# Changing an antibody against a Burkholderia phage integrase family protein

Target sequence: MEASLVEAPRLEHTLEGWFDARLVERLAAAGVATFAQLLALMRARRQRWYNAVPRLGKIGAQRLTDFIAQHPDTLGYL

Starting antibody Fv: VH: EVQLVESGGDLVKPGGSLKLSCAASGFTFSIYLMSWVRQTPDKRLEWVATISGYLGYTYYPDSVKGRFTISRDNAKNTLYLQMSSLKSEDSAMYYCARFDYFSPSYLSYWGQGTLVTVSA VL: DIVMTQSPSSLTVTAGEKVTMSCTSSQSLYDIFKKKNMLTWYQQKPGQPPKVLIYWASNRYSGVPDRFTGSGSGTDFTLTISSVQAEDLAVYYCQNNLDYPLTFGGGTKLELK

A model of the two together, with the target as the first chain:
Amino acid sequence: MEASLVEAPRLEHTLEGWFDARLVERLAAAGVATFAQLLALMRARRQRWYNAVPRLGKIGAQRLTDFIAQHPDTLGYL
Amino acid sequence: EVQLVESGGDLVKPGGSLKLSCAASGFTFSIYLMSWVRQTPDKRLEWVATISGYLGYTYYPDSVKGRFTISRDNAKNTLYLQMSSLKSEDSAMYYCARFDYFSPSYLSYWGQGTLVTVSA
Amino acid sequence: DIVMTQSPSSLTVTAGEKVTMSCTSSQSLYDIFKKKNMLTWYQQKPGQPPKVLIYWASNRYSGVPDRFTGSGSGTDFTLTISSVQAEDLAVYYCQNNLDYPLTFGGGTKLELK
């Protein structure tokens, strides 16, 4: 989710402020604190990457995939 | 310039072991998903292993699982494949390959390969 | 495992002819999350490692001539060369990039008469 029309998410950004605190905490439990780490997890594990994240299901995984897809210039593709 | 240079291919007997190395240069090695792909004498390509750059996940097909170990040393920019319990069907040219970072749907760089021959 | 089947195994053609080759998968390669068909085509010329030709079933890699066209979706994919050139002599491989194992097809060898 964009908090400002001026700033796009970047690989080095931490996930706080971009997603709600519960999701950020669940991602941190899987070793994911930045967008670079989120992409690394998703790219390595492929289809069921979200099984590595506590309490993250298909709907939440789709929302994260859709968010990344909105920012290909700064985050790339899955 | 991205370069991947494999080494360590040799002639070995069935049941033997061999460790392949791939020296990487020209890119930030530690962030890239890396693979070994082999080409058998009949020219078929077979994916052999993949290792993530950050989280240390490894993946193998059933044909090599339990016998082969992919690993990396990010400080030395080197990818490894430890092979054990080698069989004649493991004879192949072994390629080191790198996924594209921003579009990881393909292996965008391949080395020239190192030849492994398993023969009594 | 997703089985990738290529046909024909070889083609012999005259330069300038149109060539079509097939790749089928035992399961759909459409990724519902990414909304892409996760099918990659590689070209391997004699004595060289494979080189990526097409990704996402239909996207040409940088520098690939527009005579190469990838098409298809789901389980059925086609690589077409609109006018074969001498430098197109190679073996062409498709690969599943949807999920592990990342299986390859058996290849289609293109030869000139």

The site on this phage integrase family protein spans helical residues, including Ala40, Arg43, Ala44 and Gln62, and loop residues, including Leu11, Arg46, Gln47, Tyr77 and Leu78. Antibody residues are marked heavy or light and numbered sequentially along each chain; all others belong to the target.

All structures and outcomes here come from computer prediction, so real binding may differ. Each trial is compared with the parent sequence, the best design up to that point.

## Trial 1: heavy G53S

What does serine do in place of this CDR-H2 glycine?

Prediction: The effect is positive, and the change is kept. Glycine has no steady contact, while serine grazes Ala40. Neighbouring heavy Tyr54 gains a hydrogen bond to the Gly31 backbone, so the less flexible serine may help position the loop.

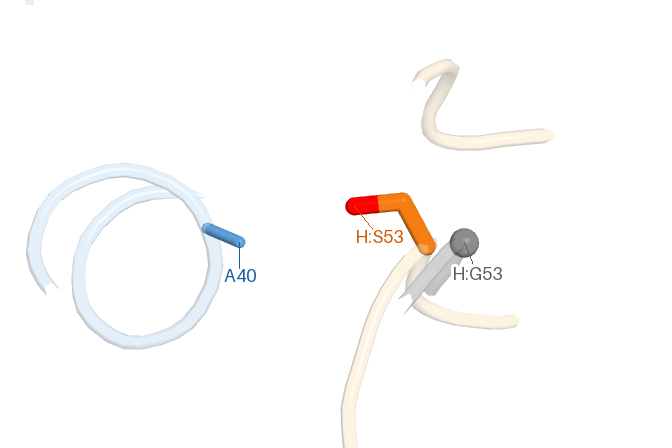
Heavy G53S beside Ala40, with the old side chain gray, the new one orange and target residues blue. Dashes in these pictures mark polar contacts in a single prediction; the text follows the consensus of the predictions, so the two can differ.

## Trial 2: heavy I31D, light Y55W

How do a CDR-H1 aspartate and a framework tryptophan fare together?

Prediction: The variant scores below the parent sequence. Neither position holds a steady contact before or after, so the cause is unclear, although light Asp31 and Asp99 lose their contacts with Gln47.

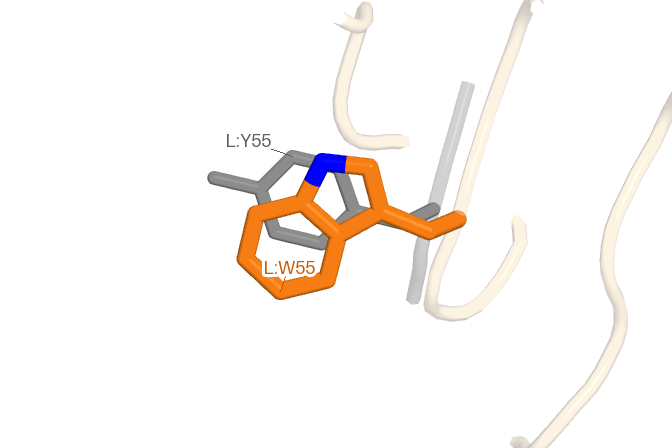
Light Y55W, with no target residue close enough to draw.

## Trial 3: heavy S103N, light K34P

What follows from asparagine in CDR-H3 and proline in CDR-L1?

Prediction: The modelled interaction gets weaker. Heavy 103 trades a glancing contact with Tyr77 for one with Leu78. Proline loses the lysine's packing against Leu78, perhaps because its ring is short and constrains the backbone.

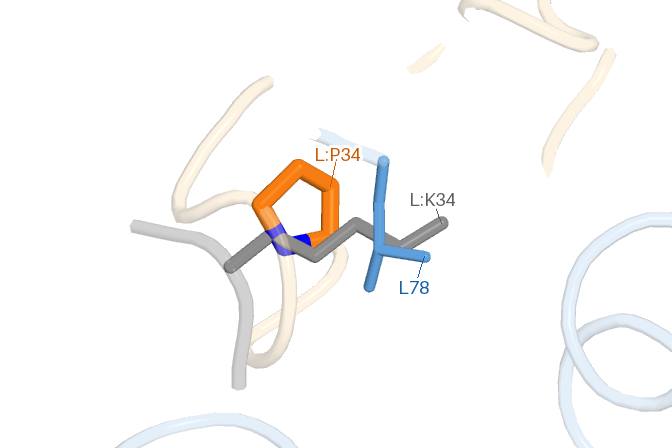
Light K34P near Leu78.

## Trial 4: light D31H

How does histidine compare with aspartate in CDR-L1?

Prediction: It is far inferior by the score. Aspartate's hydrogen bond to Gln47 gives way to packing, while light Trp56 loses Tyr77 and light Asn97 loses its bond to Arg46. The larger ring may shift the fit in this parent sequence.

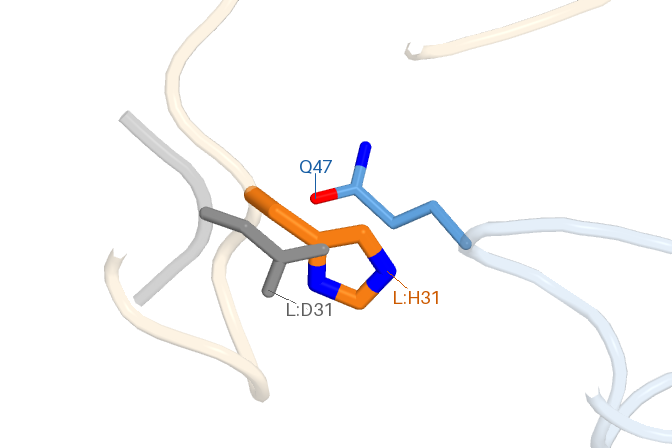
Light D31H beside Gln47.

## Trial 5: heavy S53A/Y101H

What happens with alanine in CDR-H2 and histidine in CDR-H3?

Prediction: The score is essentially unchanged, and the parent sequence stays. Alanine brushes Ala40 as serine does. Histidine gives up tyrosine's packing against Leu11 but lies against Arg43, still hydrogen-bonded to it, and bonds with the Tyr77 backbone. Heavy Tyr54 loses hydrogen bonds, so gains and losses may cancel.

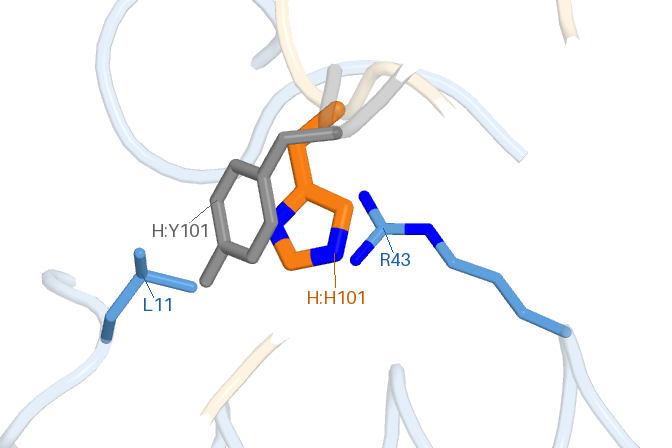
Heavy Y101H with Leu11 and Arg43.

## Trial 6: light K34I/Y55W

What comes of pairing a CDR-L1 isoleucine with the framework tryptophan?

Prediction: The modelled interaction gets stronger, and both changes carry forward. Isoleucine keeps lysine's contact with Leu78 without the charge, and tryptophan reaches Tyr77, which the tyrosine did not. Nonpolar packing plausibly suits this patch, but neither change is isolated, and the same tryptophan makes no steady contact in trial 2.

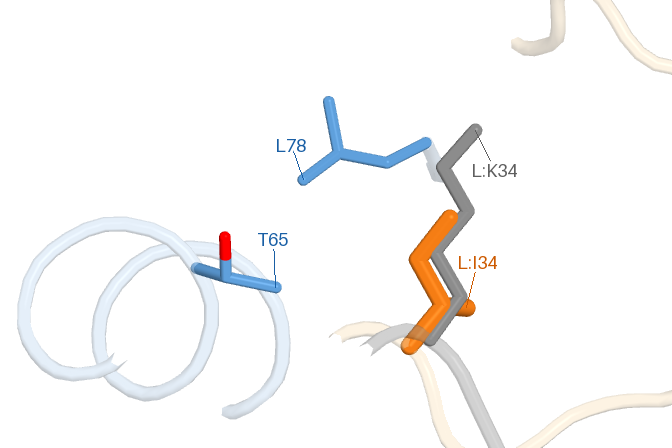
Light K34I with Thr65 and Leu78.

## Trial 7: heavy Y59R/Y101N

How do arginine and asparagine perform in place of tyrosines in CDR-H2 and CDR-H3?

Prediction: The effect is strongly negative. Arginine exchanges packing against Ala44 and Arg45 for hydrogen bonds to their backbone. Asparagine loses Leu11 and the backbone bond to Arg43, which it now only skims. The new polar contacts apparently cannot make up for the lost rings.

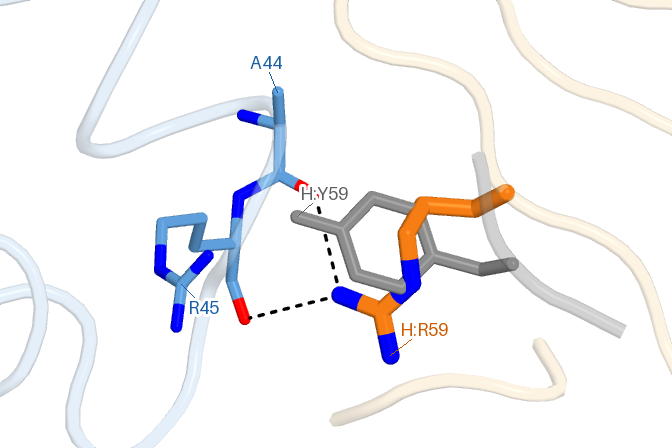
Heavy Y59R with Ala44 and Arg45.

## Trial 8: light W55Y/Y100A

What results from restoring the framework tyrosine and placing alanine in CDR-L3?

Prediction: The variant scores far below the parent sequence, with no reliable binding pose. The changes remove the tryptophan that meets Tyr77 and the tyrosine that packs and hydrogen-bonds with Ala44 and Arg46. Earlier designs dock with light Tyr55, making Y100A the likelier cause, though it is not tested alone.

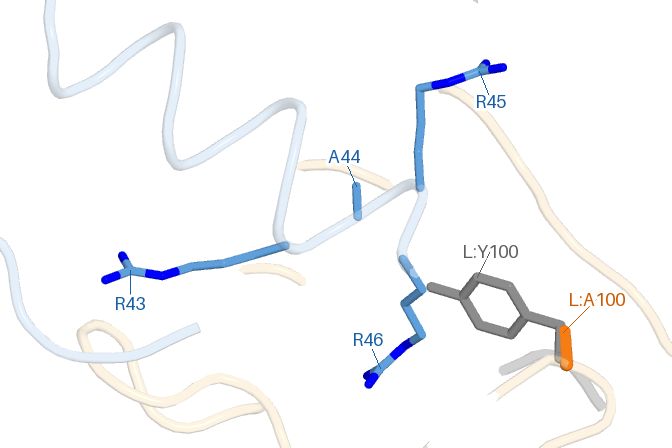
Light Y100A laid onto the earlier design's pose, with Arg43, Ala44, Arg45 and Arg46.

## Trial 9: heavy S103N, light D31H

How do the CDR-H3 asparagine and CDR-L1 histidine behave together?

Prediction: The pair is superior by the score and joins the parent sequence. Asparagine rests against Tyr77, which serine only grazes. Histidine again replaces a hydrogen bond to Gln47 with packing, but now light Ile32 also packs and bonds there. Both changes appeared in lower-scoring variants, so their value seems to depend on the surrounding sequence.

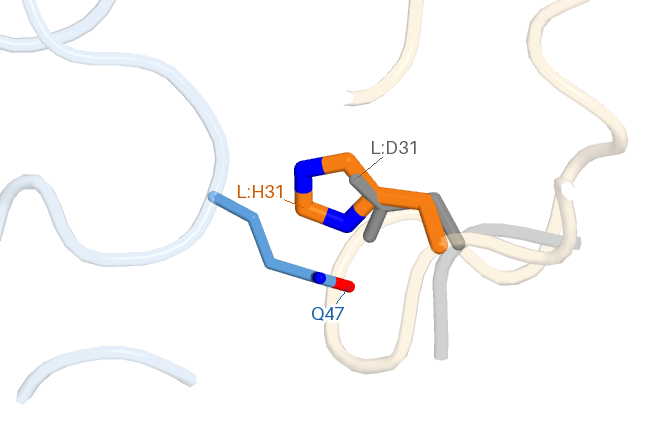
Light D31H next to Gln47.

## Trial 10: heavy Y59T, light W56F

What is the effect of threonine in CDR-H2 and phenylalanine in CDR-L2?

Prediction: The modelled interaction gets much weaker. Threonine hardly reaches Ala44, where tyrosine packs, and phenylalanine loses tryptophan's contact with Tyr77, merely brushing Leu78. Both smaller side chains may leave gaps.

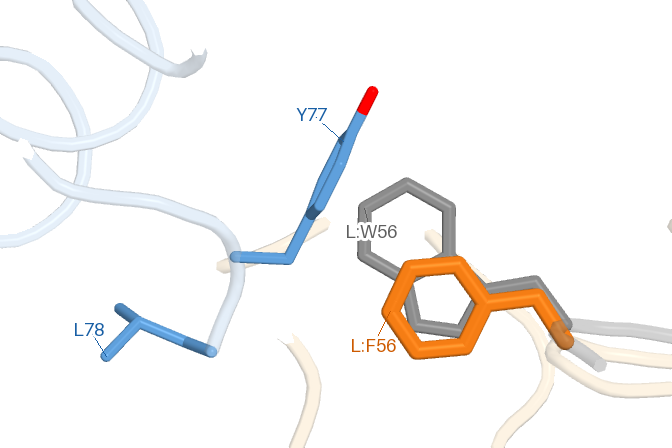
Light W56F with Tyr77 and Leu78.

## Trial 11: heavy N103S, light N97H

How does returning to serine in CDR-H3 combine with histidine in CDR-L3?

Prediction: The effect is negative. Histidine forms a backbone hydrogen bond to Arg46, which the asparagine only skims. Serine, however, retreats to marginal contact with Tyr77, and heavy Phe102 loses Leu11 and its bond to Arg43. A looser CDR-H3 may outweigh the gain.

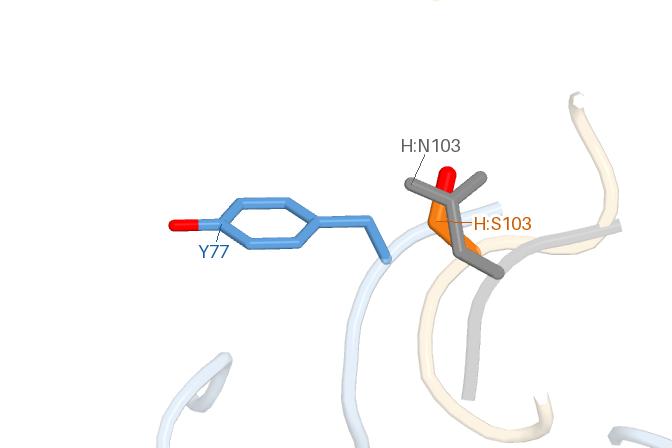
Heavy N103S beside Tyr77.

## Trial 12: heavy F102Y

What does an added hydroxyl do on this CDR-H3 ring?

Prediction: The two score about level, so phenylalanine stays. Tyrosine loses Leu75 but retains the packing against Leu11 and Gly76 and the backbone bonds to Arg43 and Tyr77. Either ring seems to suit this spot.

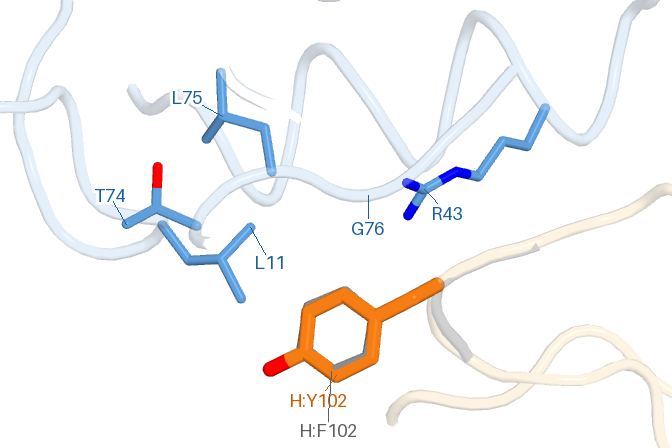
Heavy F102Y with Leu11, Arg43, Thr74, Leu75 and Gly76.

## Trial 13: heavy Y57H, light I34F

How do histidine in CDR-H2 and phenylalanine in CDR-L1 fare?

Prediction: The variant is far inferior by the score. Histidine only grazes Leu41 and Arg45, losing tyrosine's packing against the latter. Phenylalanine adds Thr65 and Tyr77 to the Leu78 contact, but heavy Tyr101 loses Leu11 and heavy Phe102 loses Leu75. The extra bulk may displace CDR-H3, though either change could be responsible.

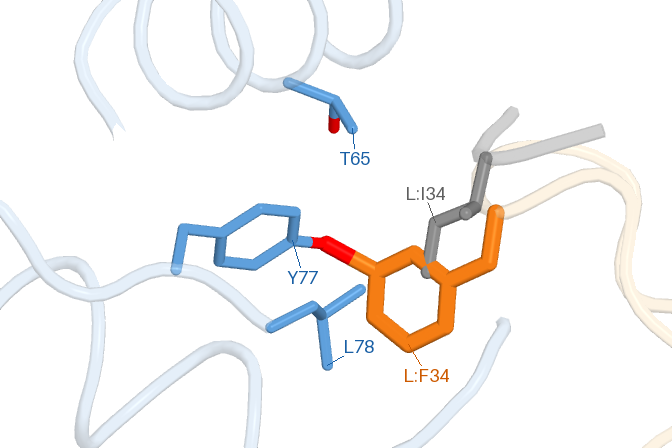
Light I34F with Thr65, Tyr77 and Leu78.

## Trial 14: heavy F102D, light K35Q

What follows from aspartate in CDR-H3 and glutamine in CDR-L1?

Prediction: The modelled interaction weakens. Aspartate keeps the backbone bonds and Gly76 but loses Leu11 and Leu75, nonpolar partners that probably suit a charged group poorly. Glutamine also drops lysine's hydrogen bond to Gln62.

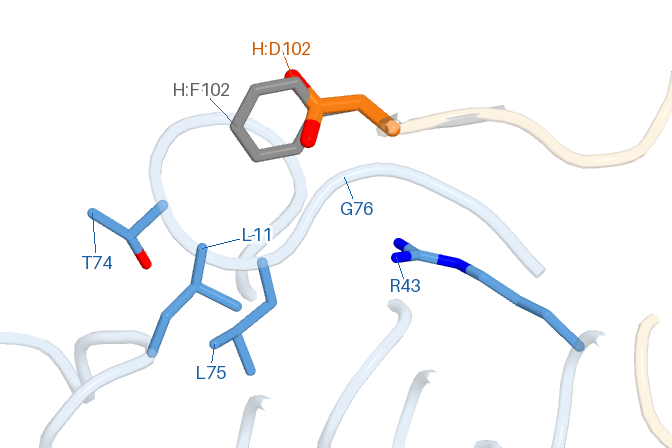
Heavy F102D with Leu11, Arg43, Thr74, Leu75 and Gly76.

## Trial 15: light D99V

How does valine compare with this CDR-L3 aspartate?

Prediction: It scores far below the parent sequence and yields no dependable pose. Aspartate only brushes Arg46 and Gln47, so direct contacts do not explain the drop. Its negative charge may complement the nearby arginines, or it may shape the loop.

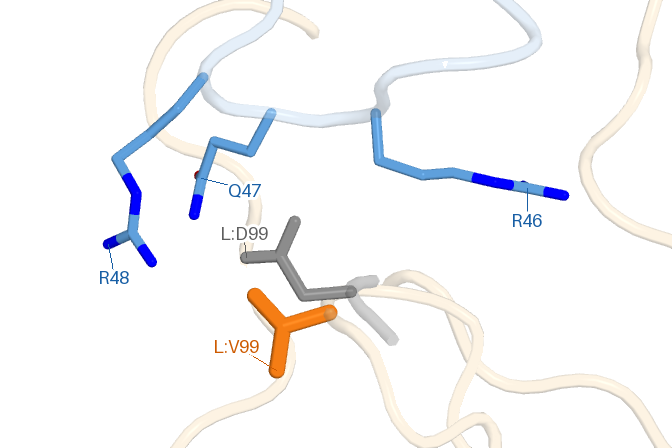
Light D99V laid onto the earlier design's pose, with Arg46, Gln47 and Arg48.

## Trial 16: light Y100F

What does removing the hydroxyl from this CDR-L3 tyrosine do?

Prediction: The effect is negative. Phenylalanine still lies against Arg46 but loses both the packing against Ala44 and the hydrogen bond to its backbone. The hydroxyl appears to anchor the ring there.

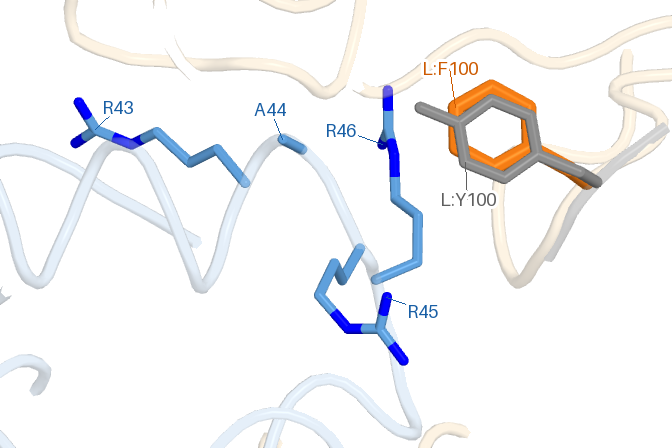
Light Y100F with Arg43, Ala44, Arg45 and Arg46.

## Trial 17: heavy Y57M/P104M

What happens with methionine in both CDR-H2 and CDR-H3?

Prediction: The modelled interaction becomes far weaker. Heavy Met57 adds Leu41 and Ala44 to the Arg45 contact, while heavy Met104 keeps proline's contacts with Arg43, Arg46 and Leu78 and packs more against Arg46. Contacts do not account for the result; replacing rigid rings with flexible chains may carry a cost.

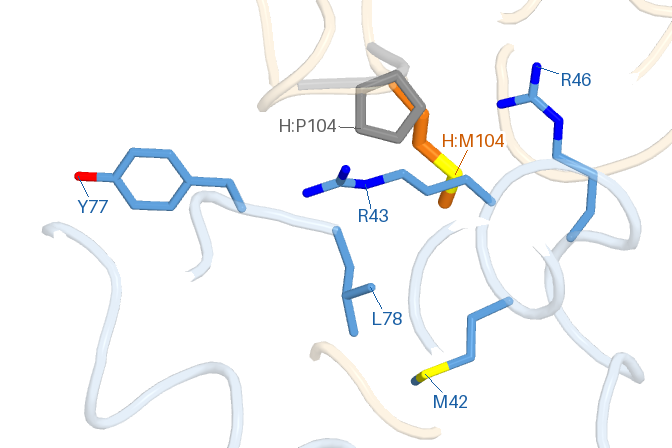
Heavy P104M with Met42, Arg43, Arg46, Tyr77 and Leu78.

## Trial 18: light D99A

How does alanine perform at this CDR-L3 position?

Prediction: It is far inferior by the score, again without a trustworthy pose. Since small alanine fares like branched valine, losing the aspartate near Arg46 and Gln47 is a likelier cause than crowding.

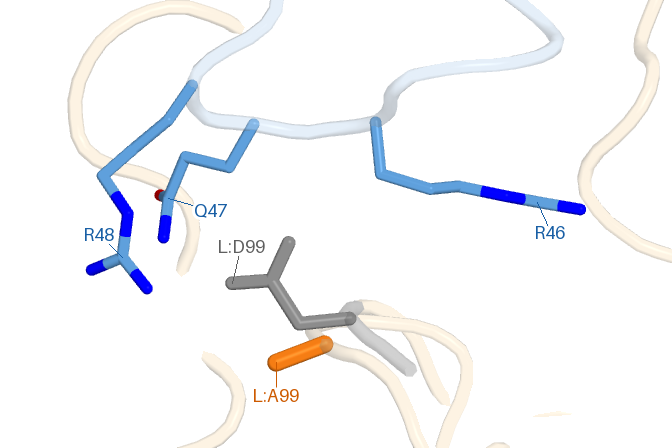
Light D99A laid onto the earlier design's pose, with Arg46, Gln47 and Arg48.

## The final design

The best design comes from trial 9. It carries heavy G53S/S103N and light D31H/K34I/Y55W, scores far above the start, and has a confidently predicted interface.

Final sequence: VH: EVQLVESGGDLVKPGGSLKLSCAASGFTFSIYLMSWVRQTPDKRLEWVATISSYLGYTYYPDSVKGRFTISRDNAKNTLYLQMSSLKSEDSAMYYCARFDYFNPSYLSYWGQGTLVTVSA VL: DIVMTQSPSSLTVTAGEKVTMSCTSSQSLYHIFIKKNMLTWYQQKPGQPPKVLIWWASNRYSGVPDRFTGSGSGTDFTLTISSVQAEDLAVYYCQNNLDYPLTFGGGTKLELK

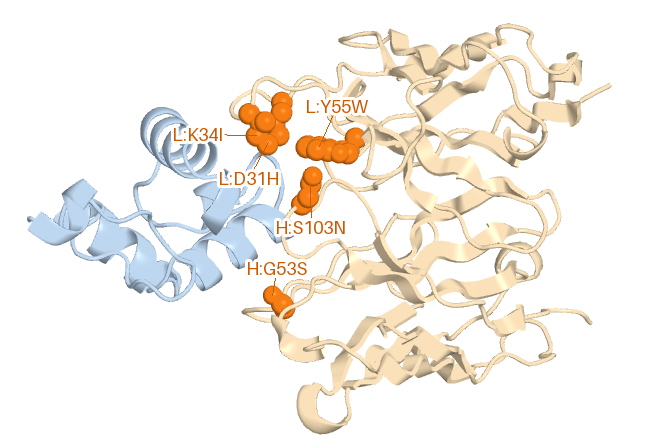
The whole final complex, with the target pale blue, the antibody pale orange and side chains that differ from the start as orange spheres.

## What this target wants

Around Ala44 to Arg46, the predictions favor light Tyr100 with its hydroxyl and light Asp99 despite its faint contacts. They also favor keeping heavy Tyr57, Tyr59 and Pro104, although these were only changed in pairs.

Along Leu11 and Leu75 to Leu78, they favor rings and nonpolar packing: phenylalanine or tyrosine at heavy 102, tyrosine or possibly histidine at heavy 101, and light Ile34, Trp55 and Trp56. A small residue, serine or possibly alanine, suits heavy 53. Light His31 is favored only in the later sequence, alongside heavy Asn103. Light Phe33 spans the helical surface around Gln62 but is untested.

The predictions argue against nonpolar replacements for light Asp99, against trading interface aromatics for small or charged side chains, and against assuming that more contacts make a better design.